Researcher: The target is small ribosomal subunit protein uS19: MSRSVWKGPFVDAYVLKKAAAVRESGRNEVIKIWSRRSTILPQFVGLTFGVYNGQKHIPVNVTEDMIGQKFGEYSPTRTYYGHAADKKAKRK

The starting binder is a nanobody, numbered sequentially along its chain: QVQLVETGGGLVQAGGSLRLSCATSGFTISGSIPGWYRQAPGKERELVASIDFFGYTKYADSVKGRFTISRDNAKNTISLEMNSLKPDDTAVYYCNIIIFRGGPTRNWGQGTQVTVSS

Predicted starting complex, target first:
């Protein structure tokens, strides 16, 4: 069983549930998600998500031009891991 | 090739109704994200209504309760039923569909003029 293939592009069920709860509450709260691969849907427009990038949840304000993209596109991962001492630290 | 053709625009008195239709071809609309946008003179294009593949509908606050988006997958059409029209609804209305073929692409129709006179 896979939620990602039932109709159209992938969206994690928990993202839908969290978004619905925030809409029903009417509160302006940041919705923490780890689902970088979920598709941004019309129902998410106007909400703010904290999208995990491997270290922290990057705030993403969803606008209508983002519909169809994936959340991860707006929460860049680090491109360098700090294995070597004295190397310049990677910034987000 | 993906084609979107809007029909149903025109001149109508305030309080009247119009139904816009978007005929689509070249793709299967059941896995897409259709929407209607509008642009009034001197304003930016705004989302009016959309329907996702879960059936959730999103409406601009200014049209909620008056406009209804629907789709007919068998006929490859997307409709916008517009009731209780106001002069402020005067705009060019565009059909827009996000299609997923290896990635999302936005596809726009040519637009249809809706003019609401007082």
């Amino acid at each position: 069983m896979s939620r990602s293939v039932w109709k159209g592009p992938f969206v994690d069920a928990y993202v839908l549930k969290k978004a619905a709860a925030v809409r029903e509450s009417g509160r302006n709260e940041v919705i923490k998600i780890w689902s970088r691969r979920s598709t941004i849907l019309p129902q998410f427009v106007g909400l703010t998500f904290g999208v995990y990038n491997g270290q922290k949840h990057i705030p993403v304000n969803v606008t209508e031009d983002m519909i169809g993209q994936k959340f991860g596109e707006y929460s860049p991962t680090r491109t360098y891991y700090g294995h070597a001492a004295d190397k310049k630290a990677k910034r987000k | 090739q993906v084609q979107l053709v809007e029909t149903g625009g025109g001149l109508v008195q305030a309080g009247g109704s119009l139904r816009l239709s978007c005929a689509t071809s070249g793709f299967t609309i059941s896995g897409s994200i259709p929407g209607w946008y509008r642009q009034a003179p001197g304003k930016e294009r705004e989302l009016v209504a959309s329907i996702d593949f879960f059936g959730y509908t999103k409406y601009a606050d200014s049209v909620k309760g008056r406009f209804t988006i629907s789709r007919d997958n068998a006929k490859n059409t997307i409709s916008l039923e517009m009731n209780s029209l106001k002069p402020d609804d005067t705009a060019v209305y565009y059909c827009n569909i996000i299609i997923f073929r290896g990635g999302p692409t936005r596809n726009w129709g040519q637009g249809t003029q809706v003019t609401v006179s007082s």

Where does it sit?

Modeller: On a hydrophobic patch formed by the target's Pro9, Val11, Leu16, Leu41, Pro42 and Ile67, bordered by polar Gln43 and Glu64. All the structures and binding outcomes here are computed, and none is measured. Each step alters the template, meaning the best binder so far.

Researcher: What does Ile33→Phe + Ser50→Asp + Phe100→Tyr do?

Modeller: It gives a poorer predicted binder. In the template, CDR1's Ile33 lies against target Pro42 and Ile67, CDR2's Ser50 against Pro42, and CDR3's Phe100 against Pro9, Thr39 and Gly68. The variant has no reliable pose, so its contacts are unknown. Extra bulk or charge beside the proline may fit badly.

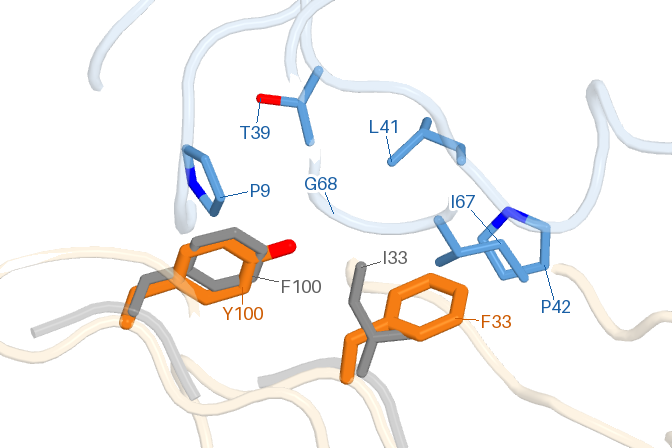
Phe100→Tyr and Ile33→Phe overlaid on the template's pose, with old side chains gray, new ones orange and target residues, including Pro9, Pro42 and Ile67, blue. Only one of the repeated predictions is pictured each time, with dashes for its possible hydrogen bonds; the text follows the consensus of the predictions, so the two can differ.

Researcher: And Lys58→Arg + Phe100→Ser + Arg106→Lys?

Modeller: That ranks lower, with its placement uncertain. CDR2's Lys58 rests on target Pro42, and CDR3's Arg106 hydrogen-bonds to the backbone of target Glu64. Both replacements preserve charge, so I suspect the loss of the Phe100 ring, though nothing isolates it.

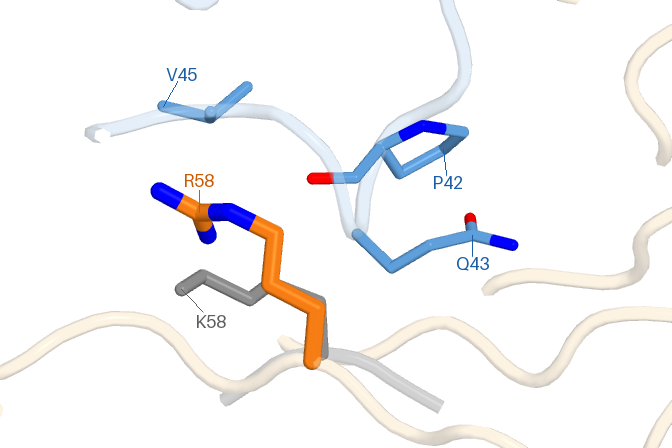
Lys58→Arg beside target Pro42, Gln43 and Val45.

Researcher: How about Ser32→Ala + Phe53→Gly + Phe54→Glu?

Modeller: Predicted affinity decreases, and no dependable pose emerges. CDR1's Ser32 has no steady contact, but in CDR2, Phe53 covers target Pro9 and Leu41, while Phe54 meets Trp6, Val11, Leu16 and Leu41. Removing one ring and turning the other into an acid probably leaves that greasy surface poorly matched.

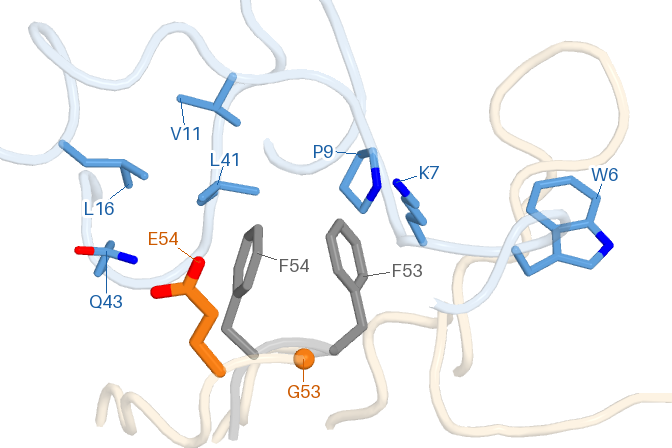
Phe54→Glu and Phe53→Gly near target Pro9, Val11, Leu16 and Leu41.

Researcher: What about Gly31→Ser + Phe53→Leu + Phe54→Leu?

Modeller: It underperforms in silico and cannot be placed with confidence. CDR1's Gly31 only grazes target Gly8 and Pro9. Leucine keeps positions 53 and 54 hydrophobic, so the patch around target Leu41 may also need the breadth of aromatic rings.

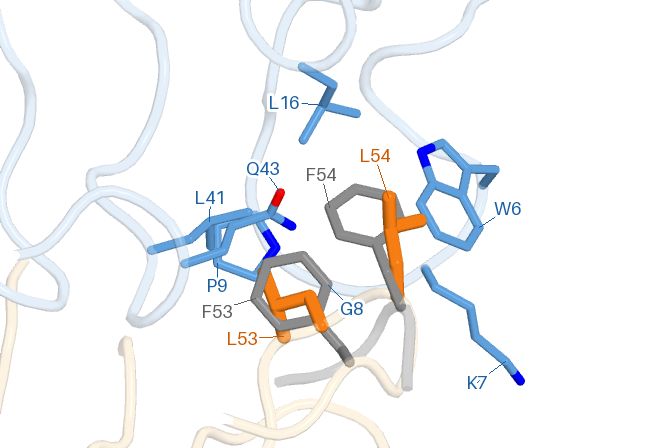
Phe53→Leu and Phe54→Leu overlaid on the template's pose near target Trp6, Pro9 and Leu41.

Researcher: Next is Tyr56→Lys + Pro104→Gln + Arg106→Leu.

Modeller: This is predicted to bind worse, with no settled pose. CDR2's Tyr56 hydrogen-bonds to target Arg23 and touches Gln43, while CDR3's Pro104 lies on target Gly68 and Gln69. Lysine could repel Arg23, glutamine may loosen the loop, and a leucine side chain cannot donate Arg106's hydrogen bond.

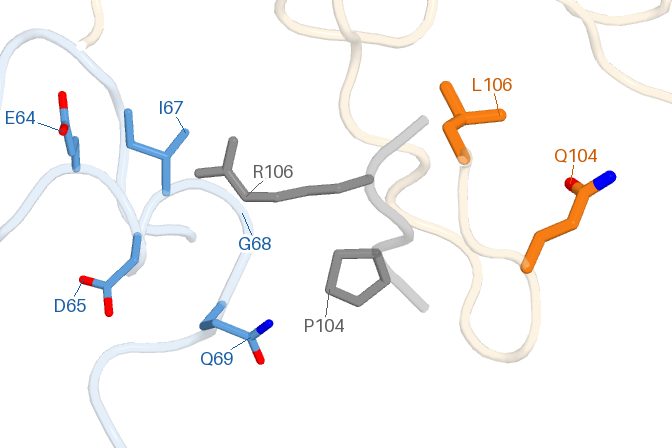
Pro104→Gln and Arg106→Leu overlaid on the template's pose near target Glu64, Gly68 and Gln69.

Researcher: What happens with Asp52→Leu + Phe54→Gln + Arg106→Lys?

Modeller: The design ranks lower, and its position is unresolved. CDR2's Asp52 touches target Pro42 and hydrogen-bonds to Gln43, which leucine's side chain cannot do. Glutamine also puts a polar group where Phe54 meets target Val11 and Leu16. The individual effects cannot be separated.

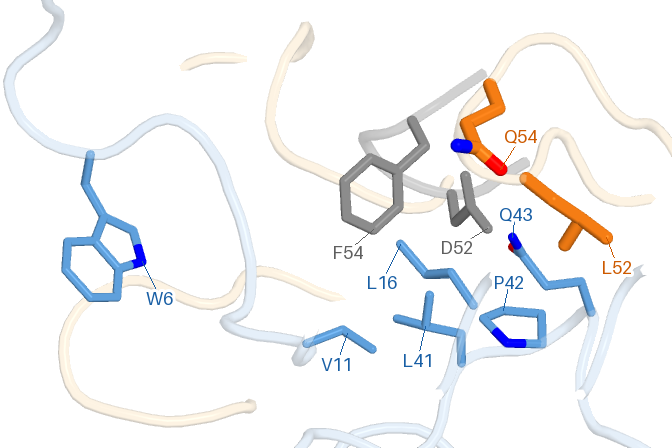
Phe54→Gln and Asp52→Leu near target Val11, Leu16, Pro42 and Gln43.

Researcher: And Phe53→Trp + Tyr56→Phe + Lys58→Thr?

Modeller: That is a far better predicted binder and becomes the template. Trp53 keeps target Pro9 and Leu41 and extends to Gly8 and Thr39. Phe56 gives up target Arg23 but stays on Gln43. Thr58 retains target Pro42 and adds packing and a backbone hydrogen bond with Gln43. A broader ring and a compact threonine plausibly fit more closely, although these CDR2 substitutions share the credit.

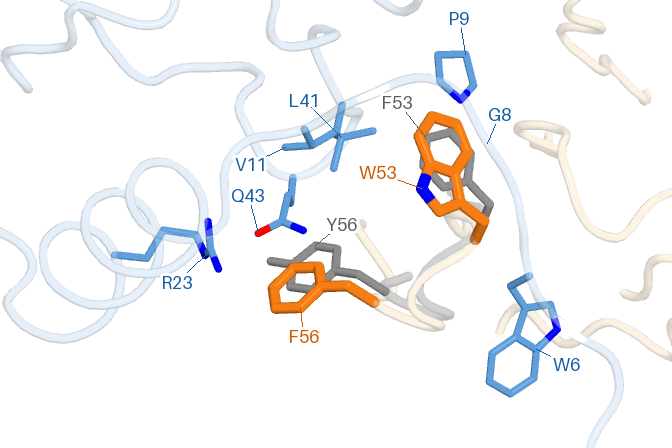
Phe53→Trp and Tyr56→Phe near target Pro9, Arg23, Leu41 and Gln43.

Researcher: From there, what does Ser32→Ala + Ser50→Gly + Thr105→Ser do?

Modeller: Predicted affinity decreases sharply, leaving no trustworthy pose. Glycine removes the Ser50 side chain from target Pro42, but neither Ser32 nor CDR3's Thr105 has a steady partner. The contacts do not explain so large a drop.

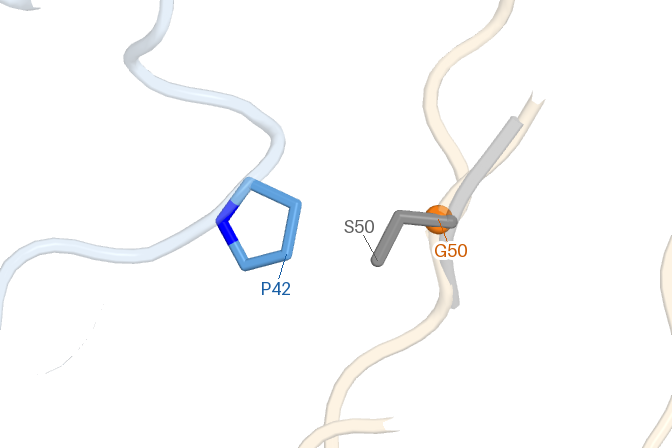
Ser50→Gly beside target Pro42.

Researcher: And Gly31→Ser + Ser32→Ala + Ser50→Gly?

Modeller: It ranks far lower and is likewise hard to place. Gly31 merely brushes target Lys7, Gly8 and Pro9. Moving glycines around could alter loop shape, but the contacts offer no clear cause.

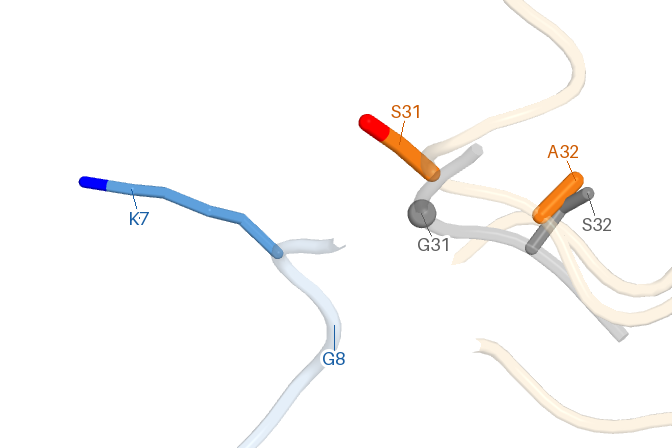
Gly31→Ser and Ser32→Ala overlaid on the template's pose near target Lys7 and Gly8.

Researcher: How does Phe54→Leu + Phe56→Tyr + Phe100→Tyr fare?

Modeller: It is predicted to bind much worse, without a convincing pose. Leucine offers less surface to target Val11, Leu16 and Leu41 than Phe54 does. The tyrosines add hydroxyls near target Gln43 and Pro9, which could be costly if buried without partners.

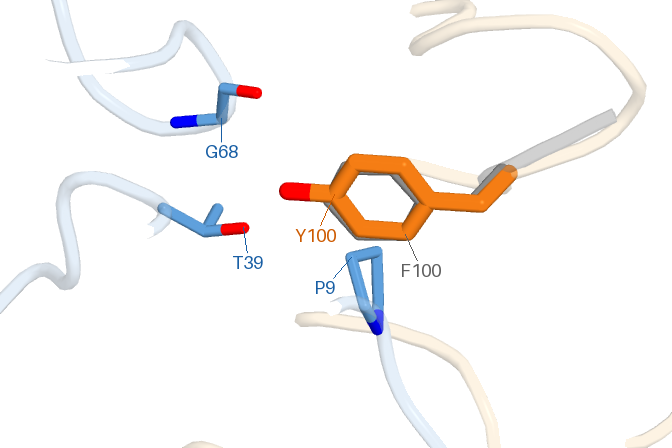
Phe100→Tyr overlaid on the template's pose near target Pro9, Thr39 and Gly68.

Researcher: What of Gly31→Asn + Ile33→Leu + Ile98→His?

Modeller: It underperforms heavily in silico, and its orientation is uncertain. Ile33 and CDR3's Ile98 both press on target Ile67. Leucine branches differently and histidine is more polar, so that hydrophobic cluster may suffer, while asparagine could restrict CDR1.

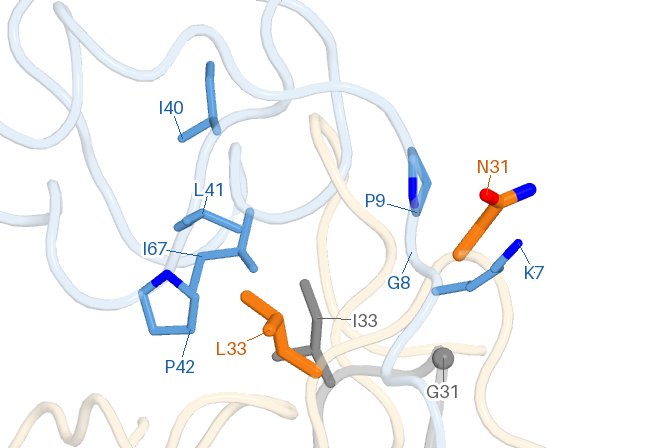
Gly31→Asn and Ile33→Leu overlaid on the template's pose near target Gly8, Pro42 and Ile67.

Researcher: Next is Ser32→Ala + Ser50→Gly + Asp52→Ala.

Modeller: Predicted affinity increases greatly, and this becomes the template. Ala32 still has no steady contact, and Gly50 only skims target Pro42. Ala52 keeps the contact Asp52 now has with target Leu41 but loses its hydrogen bond to Gln43. Elsewhere, Trp53 trades target Gly8 for Phe10, and Arg106 gains target Asp65 and a hydrogen bond to Ile67's backbone. Phe54 leaves target Val11, and Thr58 loses its backbone bond.

Ser32→Ala and Ser50→Gly also appear together in lower-ranking variants, which hints that removing the charge beside target Leu41 matters. Those variants carry other substitutions, however, so Asp52→Ala is not isolated.

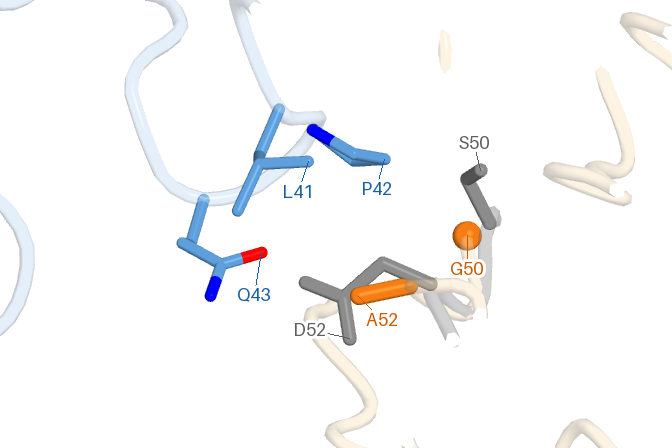
Asp52→Ala and Ser50→Gly near target Leu41, Pro42 and Gln43.

Researcher: What does Ile51→Asn + Phe56→Gln + Phe100→Ile do?

Modeller: It yields a much poorer predicted binder with no firm pose. CDR2's Ile51 hardly reaches target Pro42, though it may support the nanobody's fold. The other substitutions remove flat rings from target Gln43 and from Pro9, Thr39 and Gly68, probably weakening the packing.

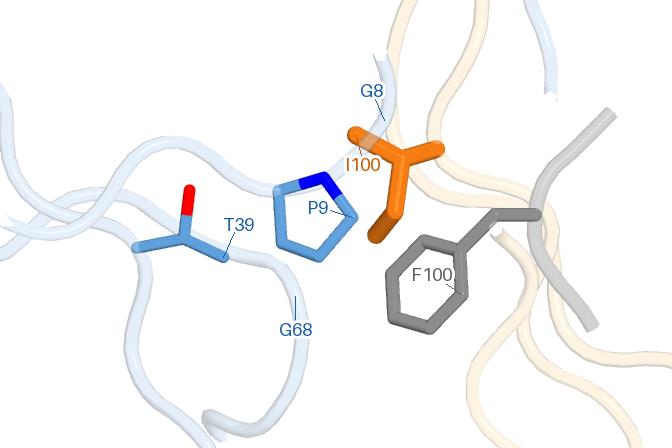
Phe100→Ile near target Pro9, Thr39 and Gly68.

Researcher: And Phe56→Tyr + Ile98→Asn + Arg101→Trp?

Modeller: That ranks far lower, with its placement in doubt. Asparagine is a polar replacement for Ile98's packing against target Ile67 and Gly68, a plausible cost. Tyrosine again adds a hydroxyl near target Gln43, while CDR3's Arg101 has only a glancing contact with target Trp6 to lose.

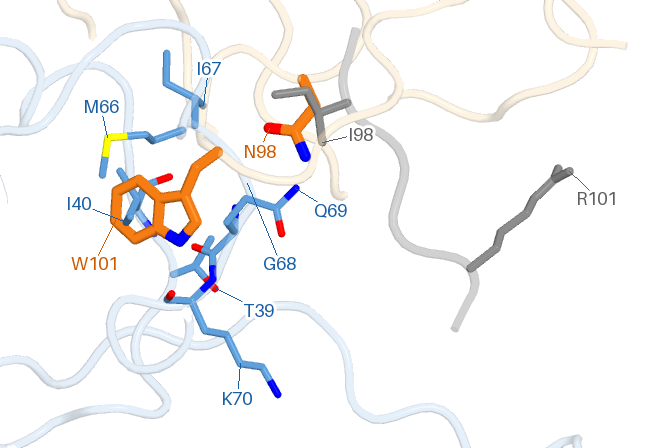
Arg101→Trp and Ile98→Asn near target Thr39, Ile67 and Gly68.

Researcher: How about Ile98→Pro + Phe100→Ala + Arg106→Leu?

Modeller: Predicted affinity decreases steeply, and no reliable pose remains. Proline may distort CDR3, alanine cannot span target Pro9 and Gly68, and leucine forfeits Arg106's hydrogen bonds to the backbone of target Glu64 and Ile67.

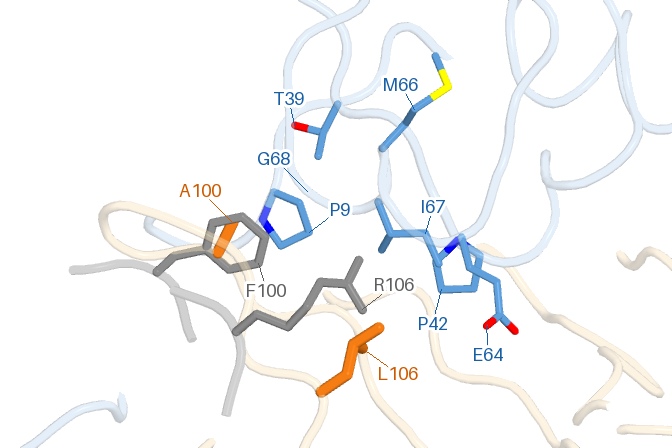
Phe100→Ala and Arg106→Leu near target Pro9, Glu64, Ile67 and Gly68.

Researcher: What happens with Ile33→Glu + Phe56→Leu + Phe100→Tyr?

Modeller: The variant is predicted to bind far worse and cannot be positioned reliably. Glutamate brings charge to where Ile33 meets nonpolar target Pro42 and Ile67, a likely mismatch. Losing the ring on target Gln43 and adding a hydroxyl near Pro9 may contribute.

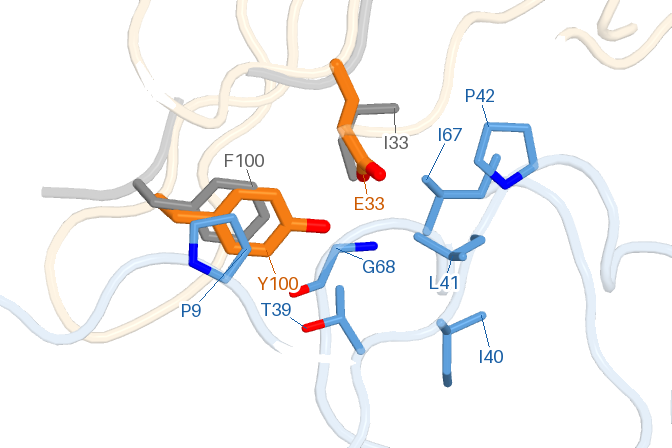
Ile33→Glu and Phe100→Tyr overlaid on the template's pose near target Pro9, Pro42 and Ile67.

Researcher: And Trp53→Phe + Phe56→Gln + Pro104→Ser?

Modeller: It underperforms markedly in silico, with no clear pose. Trp53 spreads across target Pro9, Phe10, Val11, Thr39 and Leu41, and phenylalanine would probably cover less. The polar replacements may also weaken Phe56's packing on target Gln43 and Pro104's on Gly68.

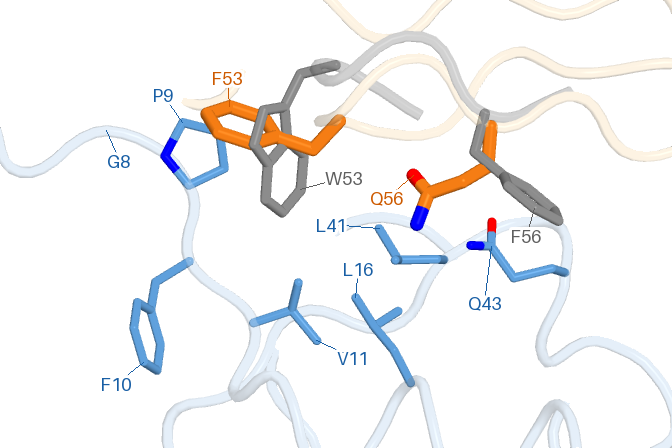
Trp53→Phe and Phe56→Gln overlaid on the template's pose near target Pro9, Phe10, Leu41 and Gln43.

Researcher: Which design is best overall?

Modeller: The one carrying Ser32→Ala + Ser50→Gly + Asp52→Ala + Phe53→Trp + Tyr56→Phe + Lys58→Thr. It ranks far higher than the start and has a confidently predicted interface: QVQLVETGGGLVQAGGSLRLSCATSGFTISGAIPGWYRQAPGKERELVAGIAWFGFTTYADSVKGRFTISRDNAKNTISLEMNSLKPDDTAVYYCNIIIFRGGPTRNWGQGTQVTVSS

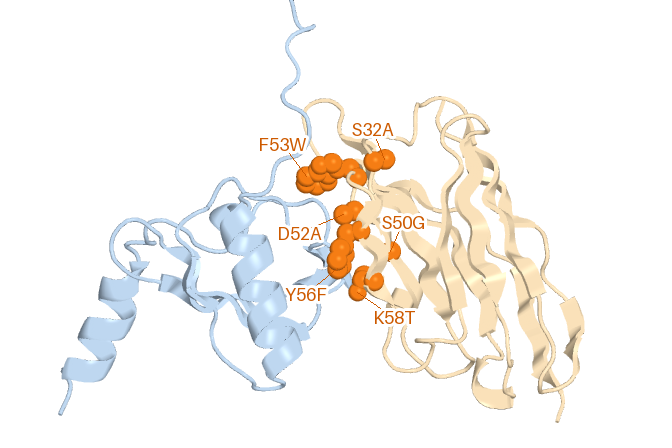
The final complex, with the target pale blue, the binder pale orange and side chains that differ from the start as orange spheres.

Researcher: So what does this target want from a binder?

Modeller: The predictions favor aromatic cover for its hydrophobic patch: binder Trp53 around target Pro9 and Leu41, Phe54 on Leu16 and Leu41, and Phe100 across Pro9, Thr39 and Gly68. Binder Ile33 and Ile98 supply branched nonpolar side chains for target Ile67, and Pro104 rests on Gly68. Near target Leu41, Pro42 and Gln43, the favored combination is small residues at binder positions 50 and 52, with Phe56 and Thr58. At the polar edge, binder Arg106 bonds to the target backbone, while framework Tyr37 and Leu47 meet target Glu64.

Since substitutions always come in groups, these preferences are inferences. The predictions argue against shrinking the aromatic rings, adding hydroxyls to them, putting charged or polar groups on the hydrophobic patch, or replacing Arg106.